Interviewer: The target is a bacterial AMMECR1 domain-containing protein: MEQKHIYVLTAEQAVRKFVVDGVRLKKPEDVDERLLLKRGCFVSLHLENGDLRGCIGTIEPRFKTLFEEIVQNAISASSTDPRFRPVAPEELSEIKVSVDVLSPFEEVTPDQLDPAVYGLIISDGHRKGVLLPALESVDTVEKQIDIVKKKARLQMVDNDQLKFYRFRSDRFE

The starting binder is a nanobody: QLQLVESGGGLVQAGGSMRLSCAASRNVENYEMGWHRQAPGKQRELVAKIGYRITDYADSVKGRFTISRDNTKNTVYLQMNSLKVEDTAVYYCAASRNGDVWNYWGQGTQVTVSS

Computed backbone of the complex, before any changes:
């Protein structure tokens, strides 16, 4: 039986502390060294039936440590994601938390994409869209590109006018 | 599973108005809901979407179309005003389970705008 990863435990505690007590989880004195990395991350909340309940993340980190990044994204996913009402304390027992920690992104051409392995960022320098890797319903490069362009409102822009970046995302749940 | 059923489509003269409804088989308050359309020979495109406190529209319909929802009736609406011949399409209601893709779709309702 595997224990939950420290990233997931941190996100869960951040959600609970904020939703129940209205306060930000504080960094402990003996924080796990893995939480000291400077990385972008996404915190995702799902219901037990698999439905999304909130998801907020950052590509480029806003904080010096992953601890603060996870804590802020957990608070935002539970309370300020505009697609969803704030999570109520009574919902916490039905919520599953996951954390995705991002690698640095690299500029690539479309032939270097692989939706099973890499997430995708598409940008025209002003607008950008992001899609995490390994999404079940996103199984071709063409579908991955189409979805990311639609999210960024770039669907009418030719691909040769756009920049493509790939990244890995390590999911913890 | 979530089922979506559209109604309210039909024939309307240019400049007219029409309201589409999408009845969901269960509570969809925590879903992002959307209206898409597919004109003959074109790809399906998002027209409008609605979340808890955010709405978003395709540029081609801004100011003319309004998406709304009534969570007590599990229903999403698309009010279409100042209709143009170019708005002729099959309109689909959709819901997003995972926030990145549209997972549930209705069968669509035809809207035809005559000149």
């Amino acid at each position: 039986m595997e224990q939950k990863h420290i990233y997931v435990l941190t996100a869960e505690q951040a959600v609970r502390k904020f939703v129940v007590d209205g306060v930000r989880l504080k960094k402990p004195e003996d924080v796990d060294e893995r939480l000291l990395l400077k990385r972008g991350c996404f915190v995702s909340l799902h219901l037990e039936n698999g439905d999304l309940r909130g998801c907020i993340g950052t590509i480029e980190p806003r904080f010096k440590t992953l601890f603060e990044e996870i804590v802020q994204n957990a608070i935002s996913a539970s309370s300020t994601d505009p697609r969803f009402r704030p999570v109520a304390p009574e919902e916490l027992s039905e919520i599953k938390v996951s954390v995705d920690v991002l690698s640095p992104f690299e500029e690539v051409t479309p032939d270097q994409l692989d939706p099973a392995v890499y997430g995708l960022i598409i940008s025209d320098g002003h607008r950008k869209g992001v899609l995490l890797p390994a999404l079940e319903s996103v199984d071709t490069v063409e579908k991955q590109i189409d979805i990311v362009k639609k999210k960024a409102r770039l669907q009418m822009v030719d691909n040769d006018q756009l920049k493509f970046y790939r990244f890995r995302s390590d999911r913890f749940e | 599973q979530l089922q979506l059923v559209e109604s309210g489509g039909g024939l309307v003269q240019a400049g007219g108005s029409m309201r589409l409804s999408c009845a969901a088989s269960r509570n969809v308050e925590n879903y992002e809901m959307g209206w898409h359309r597919q004109a003959p020979g074109k790809q399906r495109e998002l027209v409008a979407k609605i979340g808890y406190r955010i709405t978003d529209y395709a540029d081609s319909v801004k100011g003319r179309f309004t998406i709304s929802r009534d969570n007590t009736k599990n229903t999403v609406y698309l009010q279409m005003n100042s209709l143009k011949v170019e708005d002729t399409a099959v309109y689909y209601c959709a819901a997003s389970r995972n926030g990145d893709v549209w997972n549930y779709w209705g069968q669509g309702t035809q809207v035809t705008v005559s000149s």

Where do they meet?

Designer: Mostly at target loops, N49 to L52 and P82 to P86, plus a surface including L131, L135, K151 and R153. The binder's CDR2 lies along the P82 loop, CDR1 meets target D51, and CDR3 reaches both D51 and the leucine-rich surface. Numbering runs sequentially along each chain, without an antibody scheme. All structures and binding effects here are computed rather than measured.

Interviewer: The best design so far serves as the template. Take Y52→W/D100→Q/N103→D. Y52 lies along target P82 to P86, D100 touches target L131 and L135 and salt-bridges K151, and N103 has no steady partner. Does this design gain or lose affinity?

Designer: Neither, in the prediction, so the template stays. W52 keeps the backbone hydrogen bonds to target P82 and R83, and Q100 hydrogen-bonds to target K151. Binder R26 gains a salt bridge to target D51, perhaps offsetting contacts lost at target R153.

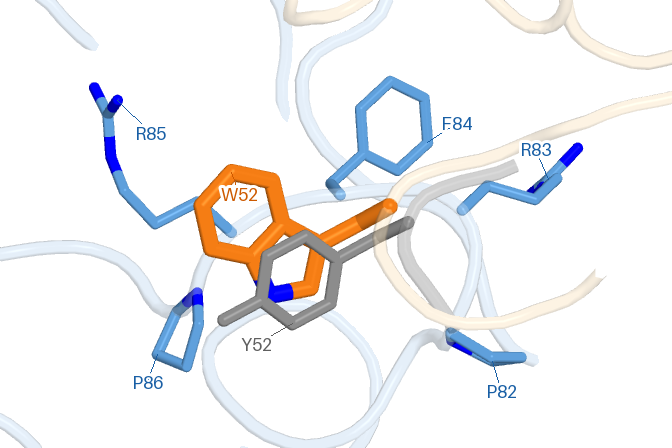
Y52→W beside target P82 to P86, with the old side chain gray, the new one orange and target residues blue. The close-ups each come from a single predicted structure, whose polar contacts are dashed; the text goes by what most predictions agree on, which may be fewer bonds.

Interviewer: Binder N30 only grazes target L52, R53, F84 and R85. Is binding preserved with N30→V?

Designer: No, predicted binding is greatly reduced, and no reliable pose emerges. Such faint contacts don't explain the drop; asparagine may support CDR1's shape in this template.

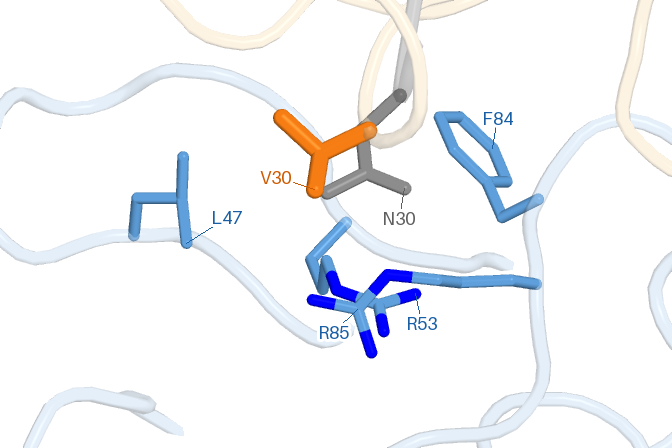
N30→V near target L47, R53, F84 and R85.

Interviewer: Consider G51→S/R97→L/D100→N. G51 brushes target P82 and R83, R97 salt-bridges target D51 and hydrogen-bonds to the N49 and L52 backbones, and D100 pairs with target K151. Does this raise, lower or preserve binding?

Designer: It sharply lowers predicted binding, leaving the binder's placement uncertain. Removing charged partners for target D51 and K151 could be costly, but no single mutation can be blamed.

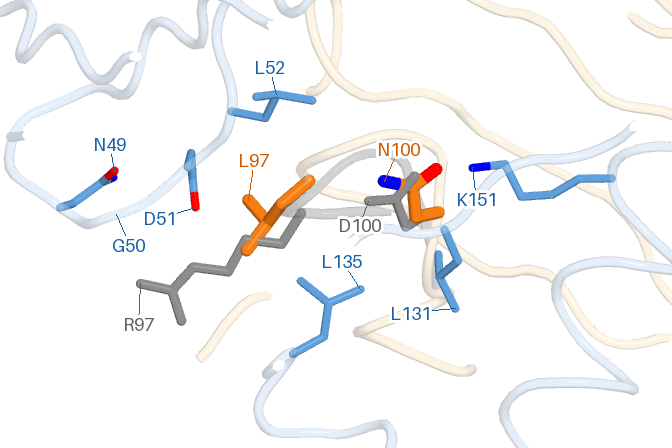
R97→L/D100→N laid onto the template's pose, near target D51, L131 and K151.

Interviewer: Binder Y52 rests against target R83 through P86. Should Y52→K count as a gain-of-binding mutation?

Designer: No, it is predicted to lose heavily, with no dependable pose. A flexible lysine probably cannot replace the flat ring, and its positive charge would sit near target R83 and R85.

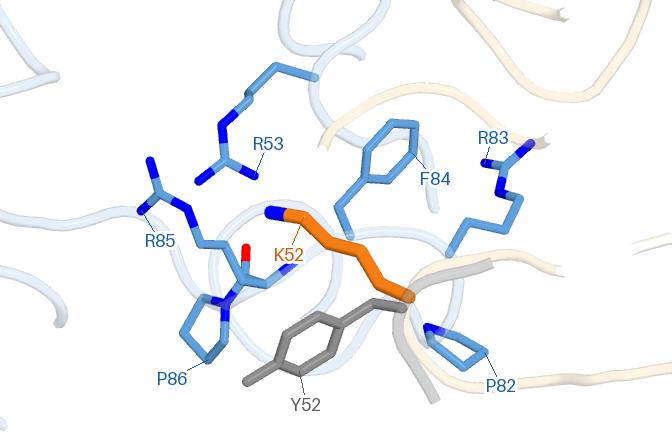
Y52→K laid onto the template's pose, beside target R53 and P82 to P86.

Interviewer: In Y31→L/Y52→W/N103→D, the old Y31 hydrogen-bonds to target D51, Y52 covers the target's P82 loop, and N103 lacks a stable contact. True or false: this makes a weaker binder.

Designer: False, it is predicted to be stronger, and it becomes the template. L31 only skims target D51, which gains a salt bridge from binder R26. W52 keeps the backbone bonds and packs against target F84 and R85, while D103 has no steady partner. The new bridge may help, though it also appears in the earlier neutral design, and the credit can't be divided.

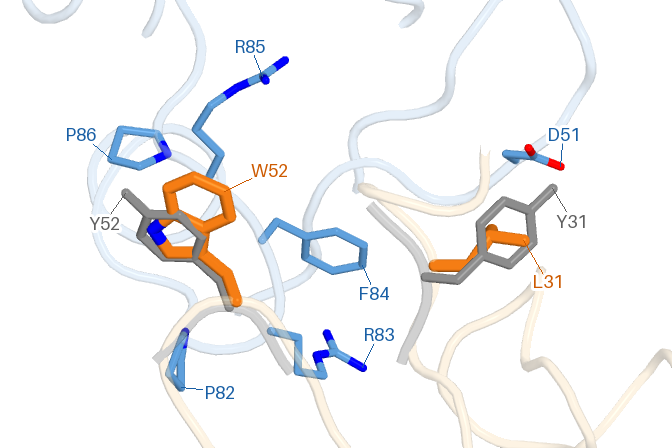
Y31→L/Y52→W with target D51 and P82 to P86.

Interviewer: Now G51→S/W52→Y/I54→T. G51 grazes target P82 and R83, W52 bonds to their backbones, and I54 leans on that proline. Does this bind more tightly than the template?

Designer: No, modelled binding is weaker. S51 and Y52 both pack against target R83, but T54 makes no lasting contact. The backbone bond from position 52 to target P82 disappears, as does binder D56's salt bridge to target R153. CDR2 may simply be less well anchored.

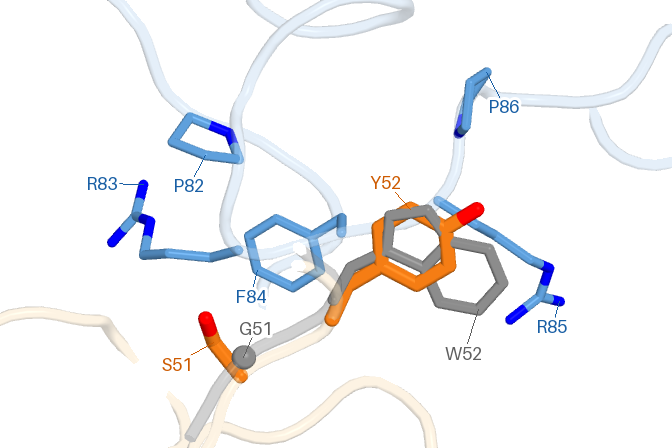
G51→S/W52→Y along target P82 to P86.

Interviewer: With binder G51 hardly reaching target P82 and R83, does G51→A alone gain or lose affinity?

Designer: Neither, as computed, and it isn't kept. A51 and binder I54 now press on target R83, while binder E32 leaves it. Binder W52 gains target P86 but loses its backbone bond to P82. These changes plausibly cancel.

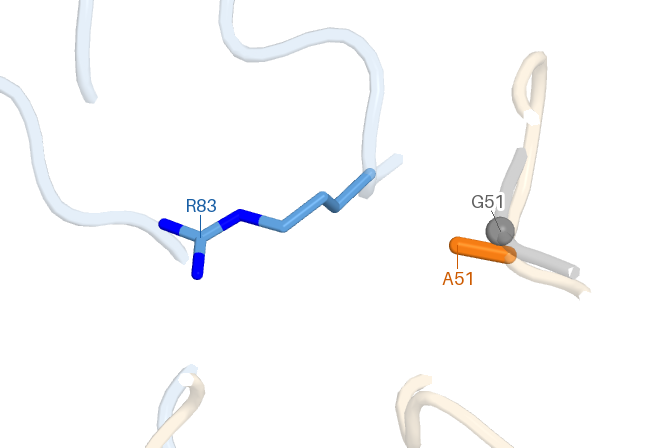
G51→A next to target R83.

Interviewer: In this template, N30 still just brushes target L52, R53, F84 and R85. Does binding survive N30→V here?

Designer: No, the prediction again falls steeply, without a trustworthy pose. The mutations adopted so far don't seem to accommodate valine.

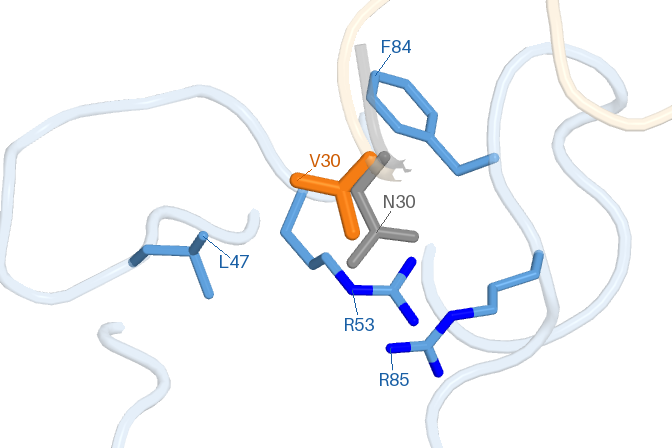
N30→V with target L47, R53, F84 and R85.

Interviewer: Consider I54→E, where isoleucine sits against target P82. Is binding raised, lowered or preserved?

Designer: Lowered, in the prediction. E54 still touches target P82, so the cause is probably chemical: proline's nonpolar ring suits a hydrophobic neighbor better than a carboxylate, which prefers water. No salt bridge to nearby target R83 appears in compensation.

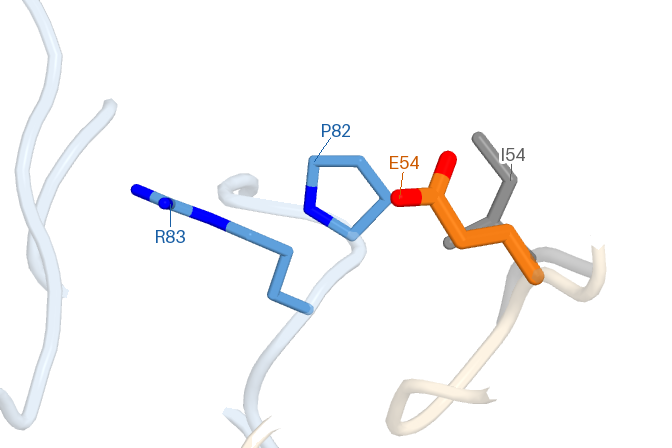
I54→E beside target P82 and R83.

Interviewer: Take N30→V/G51→A/D100→Q. N30 and G51 touch the target only lightly, while D100 contacts target L131 and salt-bridges K151. Is this a gain-of-binding design?

Designer: Yes, it gains predicted binding and becomes the template. V30 packs against target D51, R53 and F84, A51 against target R83, and Q100 against target L131 and L135, without the salt bridge. Alone, N30→V is very harmful and G51→A neutral, so the mutations appear to depend on one another. Perhaps its companions seat the loops so that valine fits.

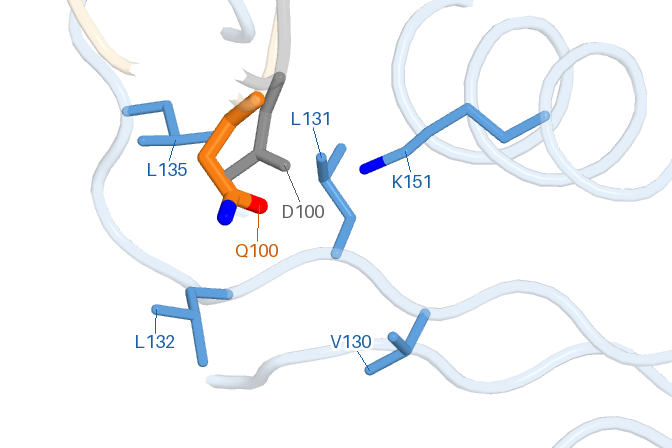
D100→Q among target L131, L135 and K151.

Interviewer: In L31→E/I54→T/G99→Q, the old L31 rests on target D51, I54 on target P82 and R83, and G99 grazes target L52 and R83. True or false: binding weakens.

Designer: True, it is predicted to be far weaker, with no convincing pose. E31 could repel target D51, T54 offers less nonpolar surface, and Q99 may crowd a spot suited to glycine. Their effects aren't separated here.

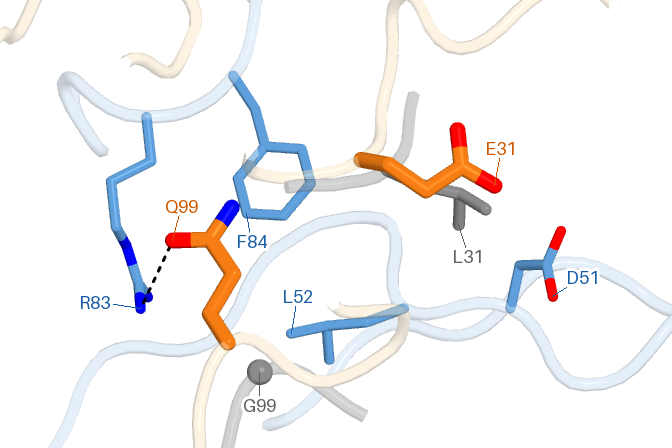
L31→E/G99→Q near target D51, L52, R83 and F84.

Interviewer: Binder D103 has only a glancing contact with target S137. Does the reversion D103→N bind more tightly than the template?

Designer: No, computed binding is much weaker. N103 holds no steady contact, and binder V30 loses its packing on target D51 and R53. Local contacts don't explain so large an effect; the negative charge may influence CDR3's shape or act at longer range.

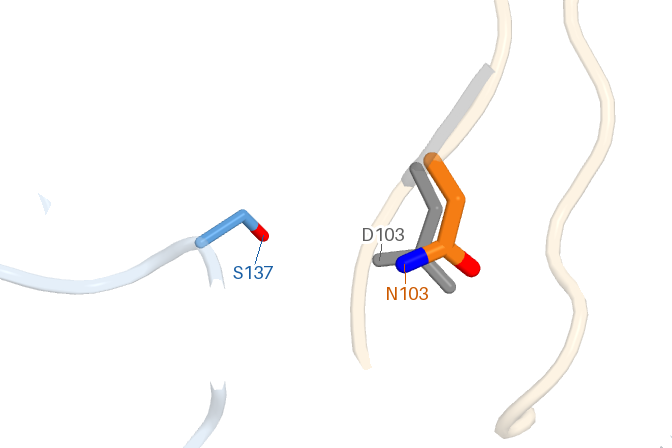
D103→N near target S137.

Interviewer: Binder L31 lies against target D51. Does L31→K gain or lose affinity?

Designer: It loses a great deal of predicted affinity, and the binder can't be placed reliably. Lysine beside aspartate looks attractive, but target D51 already has arginine partners on the binder, so another positive charge may be unwelcome.

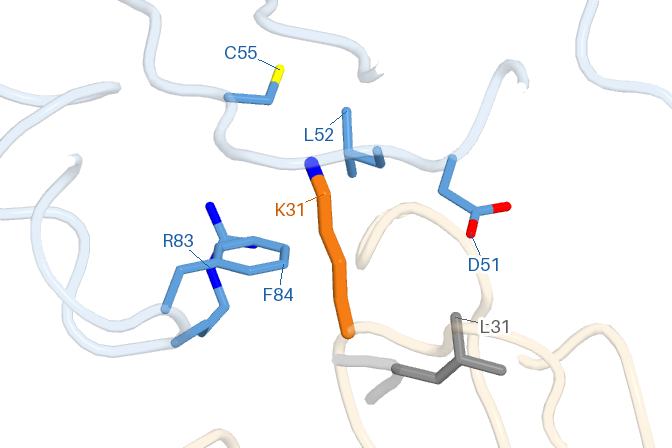
L31→K near target D51, L52, R83 and F84.

Interviewer: Binder W102 makes no consistent target contact. Is binding preserved with W102→F?

Designer: Preserved and improved, by prediction, so this becomes the template. F102 has no steady contact either. Binder V101 gains target V138, and binder V30 trades target R53 and F84 for L47. The benefit looks indirect, possibly because a smaller ring lets CDR3 settle differently.

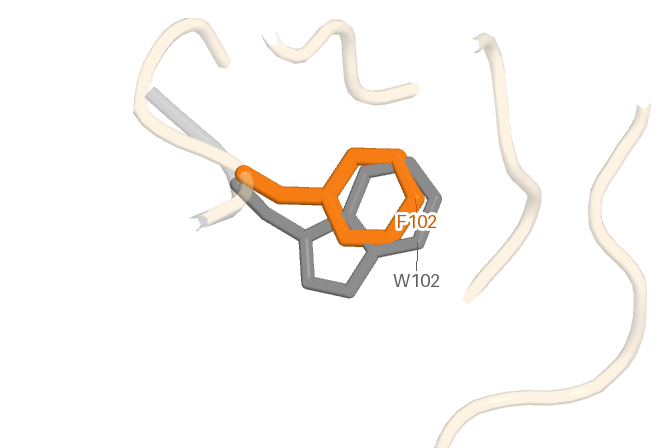
W102→F, with no target residue close enough to draw.

Interviewer: Consider V30→W, where valine touches target L47 and D51. Does it raise, lower or preserve binding?

Designer: It lowers modelled binding. W30 reaches target L47, R53, F84 and R85, but binder W52 loses its backbone hydrogen bond to target R83. The bulky ring may gain its contacts by displacing CDR2.

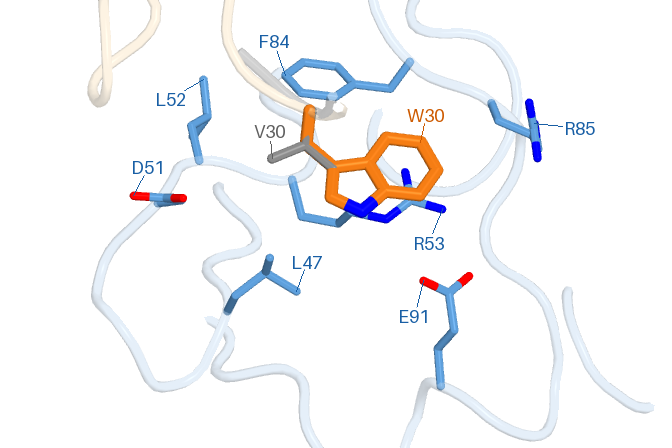
V30→W among target L47, D51, R53, F84 and R85.

Interviewer: Now A51→G/R53→S/D56→S. A51 sits on target R83, binder R53 skims target P82, and D56 salt-bridges target R153. Should this count as a gain in binding?

Designer: No, the predicted loss is large. S53 hydrogen-bonds to the backbone of target P82, but G51 scarcely reaches target R83, binder W52 stops packing there, and S56 has no stable partner. The new bonds apparently can't repay the lost packing and salt bridge.

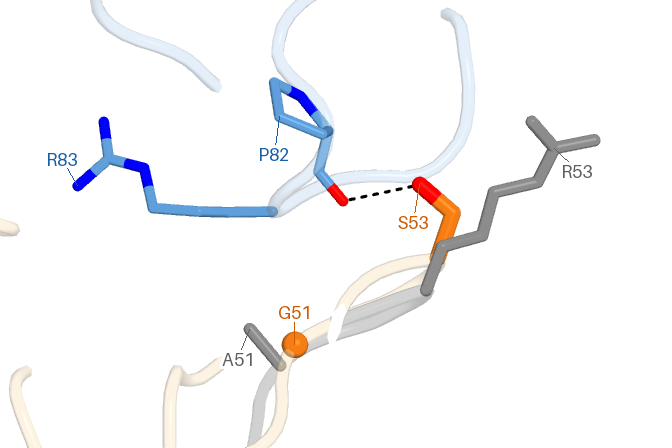
A51→G/R53→S beside target P82 and R83.

Interviewer: Binder R97 pairs with target D51 and bonds to the backbones of target N49 and L52. True or false: R97→M makes a weaker binder.

Designer: True, far weaker as modelled, with no well-defined pose. Methionine is long but lacks arginine's charge and side-chain hydrogen-bond donors. That suggests the polar tip matters, consistent with the earlier design containing R97→L.

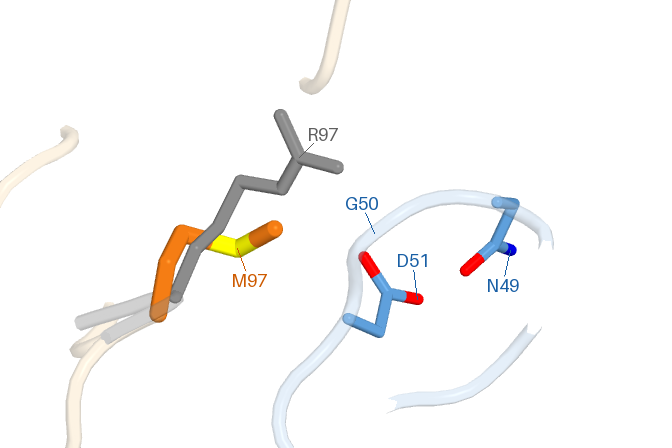
R97→M beside target N49, G50 and D51.

Interviewer: Which design comes out best overall?

Designer: The one carrying N30→V/Y31→L/G51→A/Y52→W/D100→Q/W102→F/N103→D. It is predicted to bind far better than the start, with a confidently modelled interface: QLQLVESGGGLVQAGGSMRLSCAASRNVEVLEMGWHRQAPGKQRELVAKIAWRITDYADSVKGRFTISRDNTKNTVYLQMNSLKVEDTAVYYCAASRNGQVFDYWGQGTQVTVSS

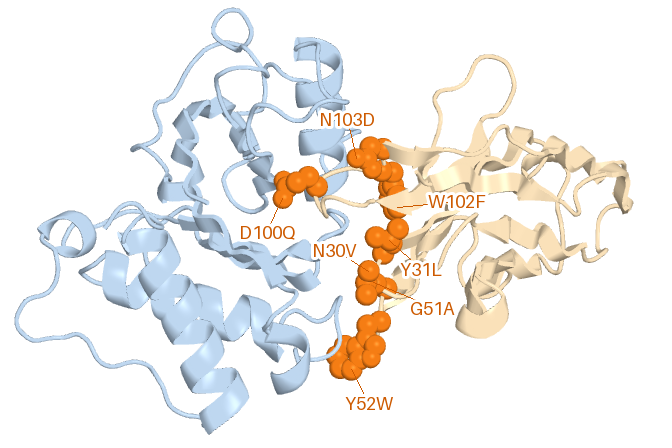
The final complex, with the target pale blue, the binder pale orange and side chains that differ from the start as orange spheres.

Interviewer: So what does this target want from a binder?

Designer: The predictions favor a few charged anchors alongside close packing. At target D51, they favor binder R97, accompanied by R26 and the moderately sized hydrophobic V30 and L31. Along target P82 to P86, they favor an aromatic ring at binder position 52 with its backbone bonded to target R83, flanked by small A51 and nonpolar I54. The best design also pairs binder E29 with target R85 and binder D56 with target R153.

In CDR3, Q100 and V101 cover target L131, L135, V138 and I147, while binder F102 and D103 are preferred despite little direct contact. V30 is favored only when it arrives with A51 and Q100, so those are best kept together. The predictions argue against lysine at binder position 31 or 52, glutamate at 54, tryptophan at 30, and removing the charge from 97 or 103.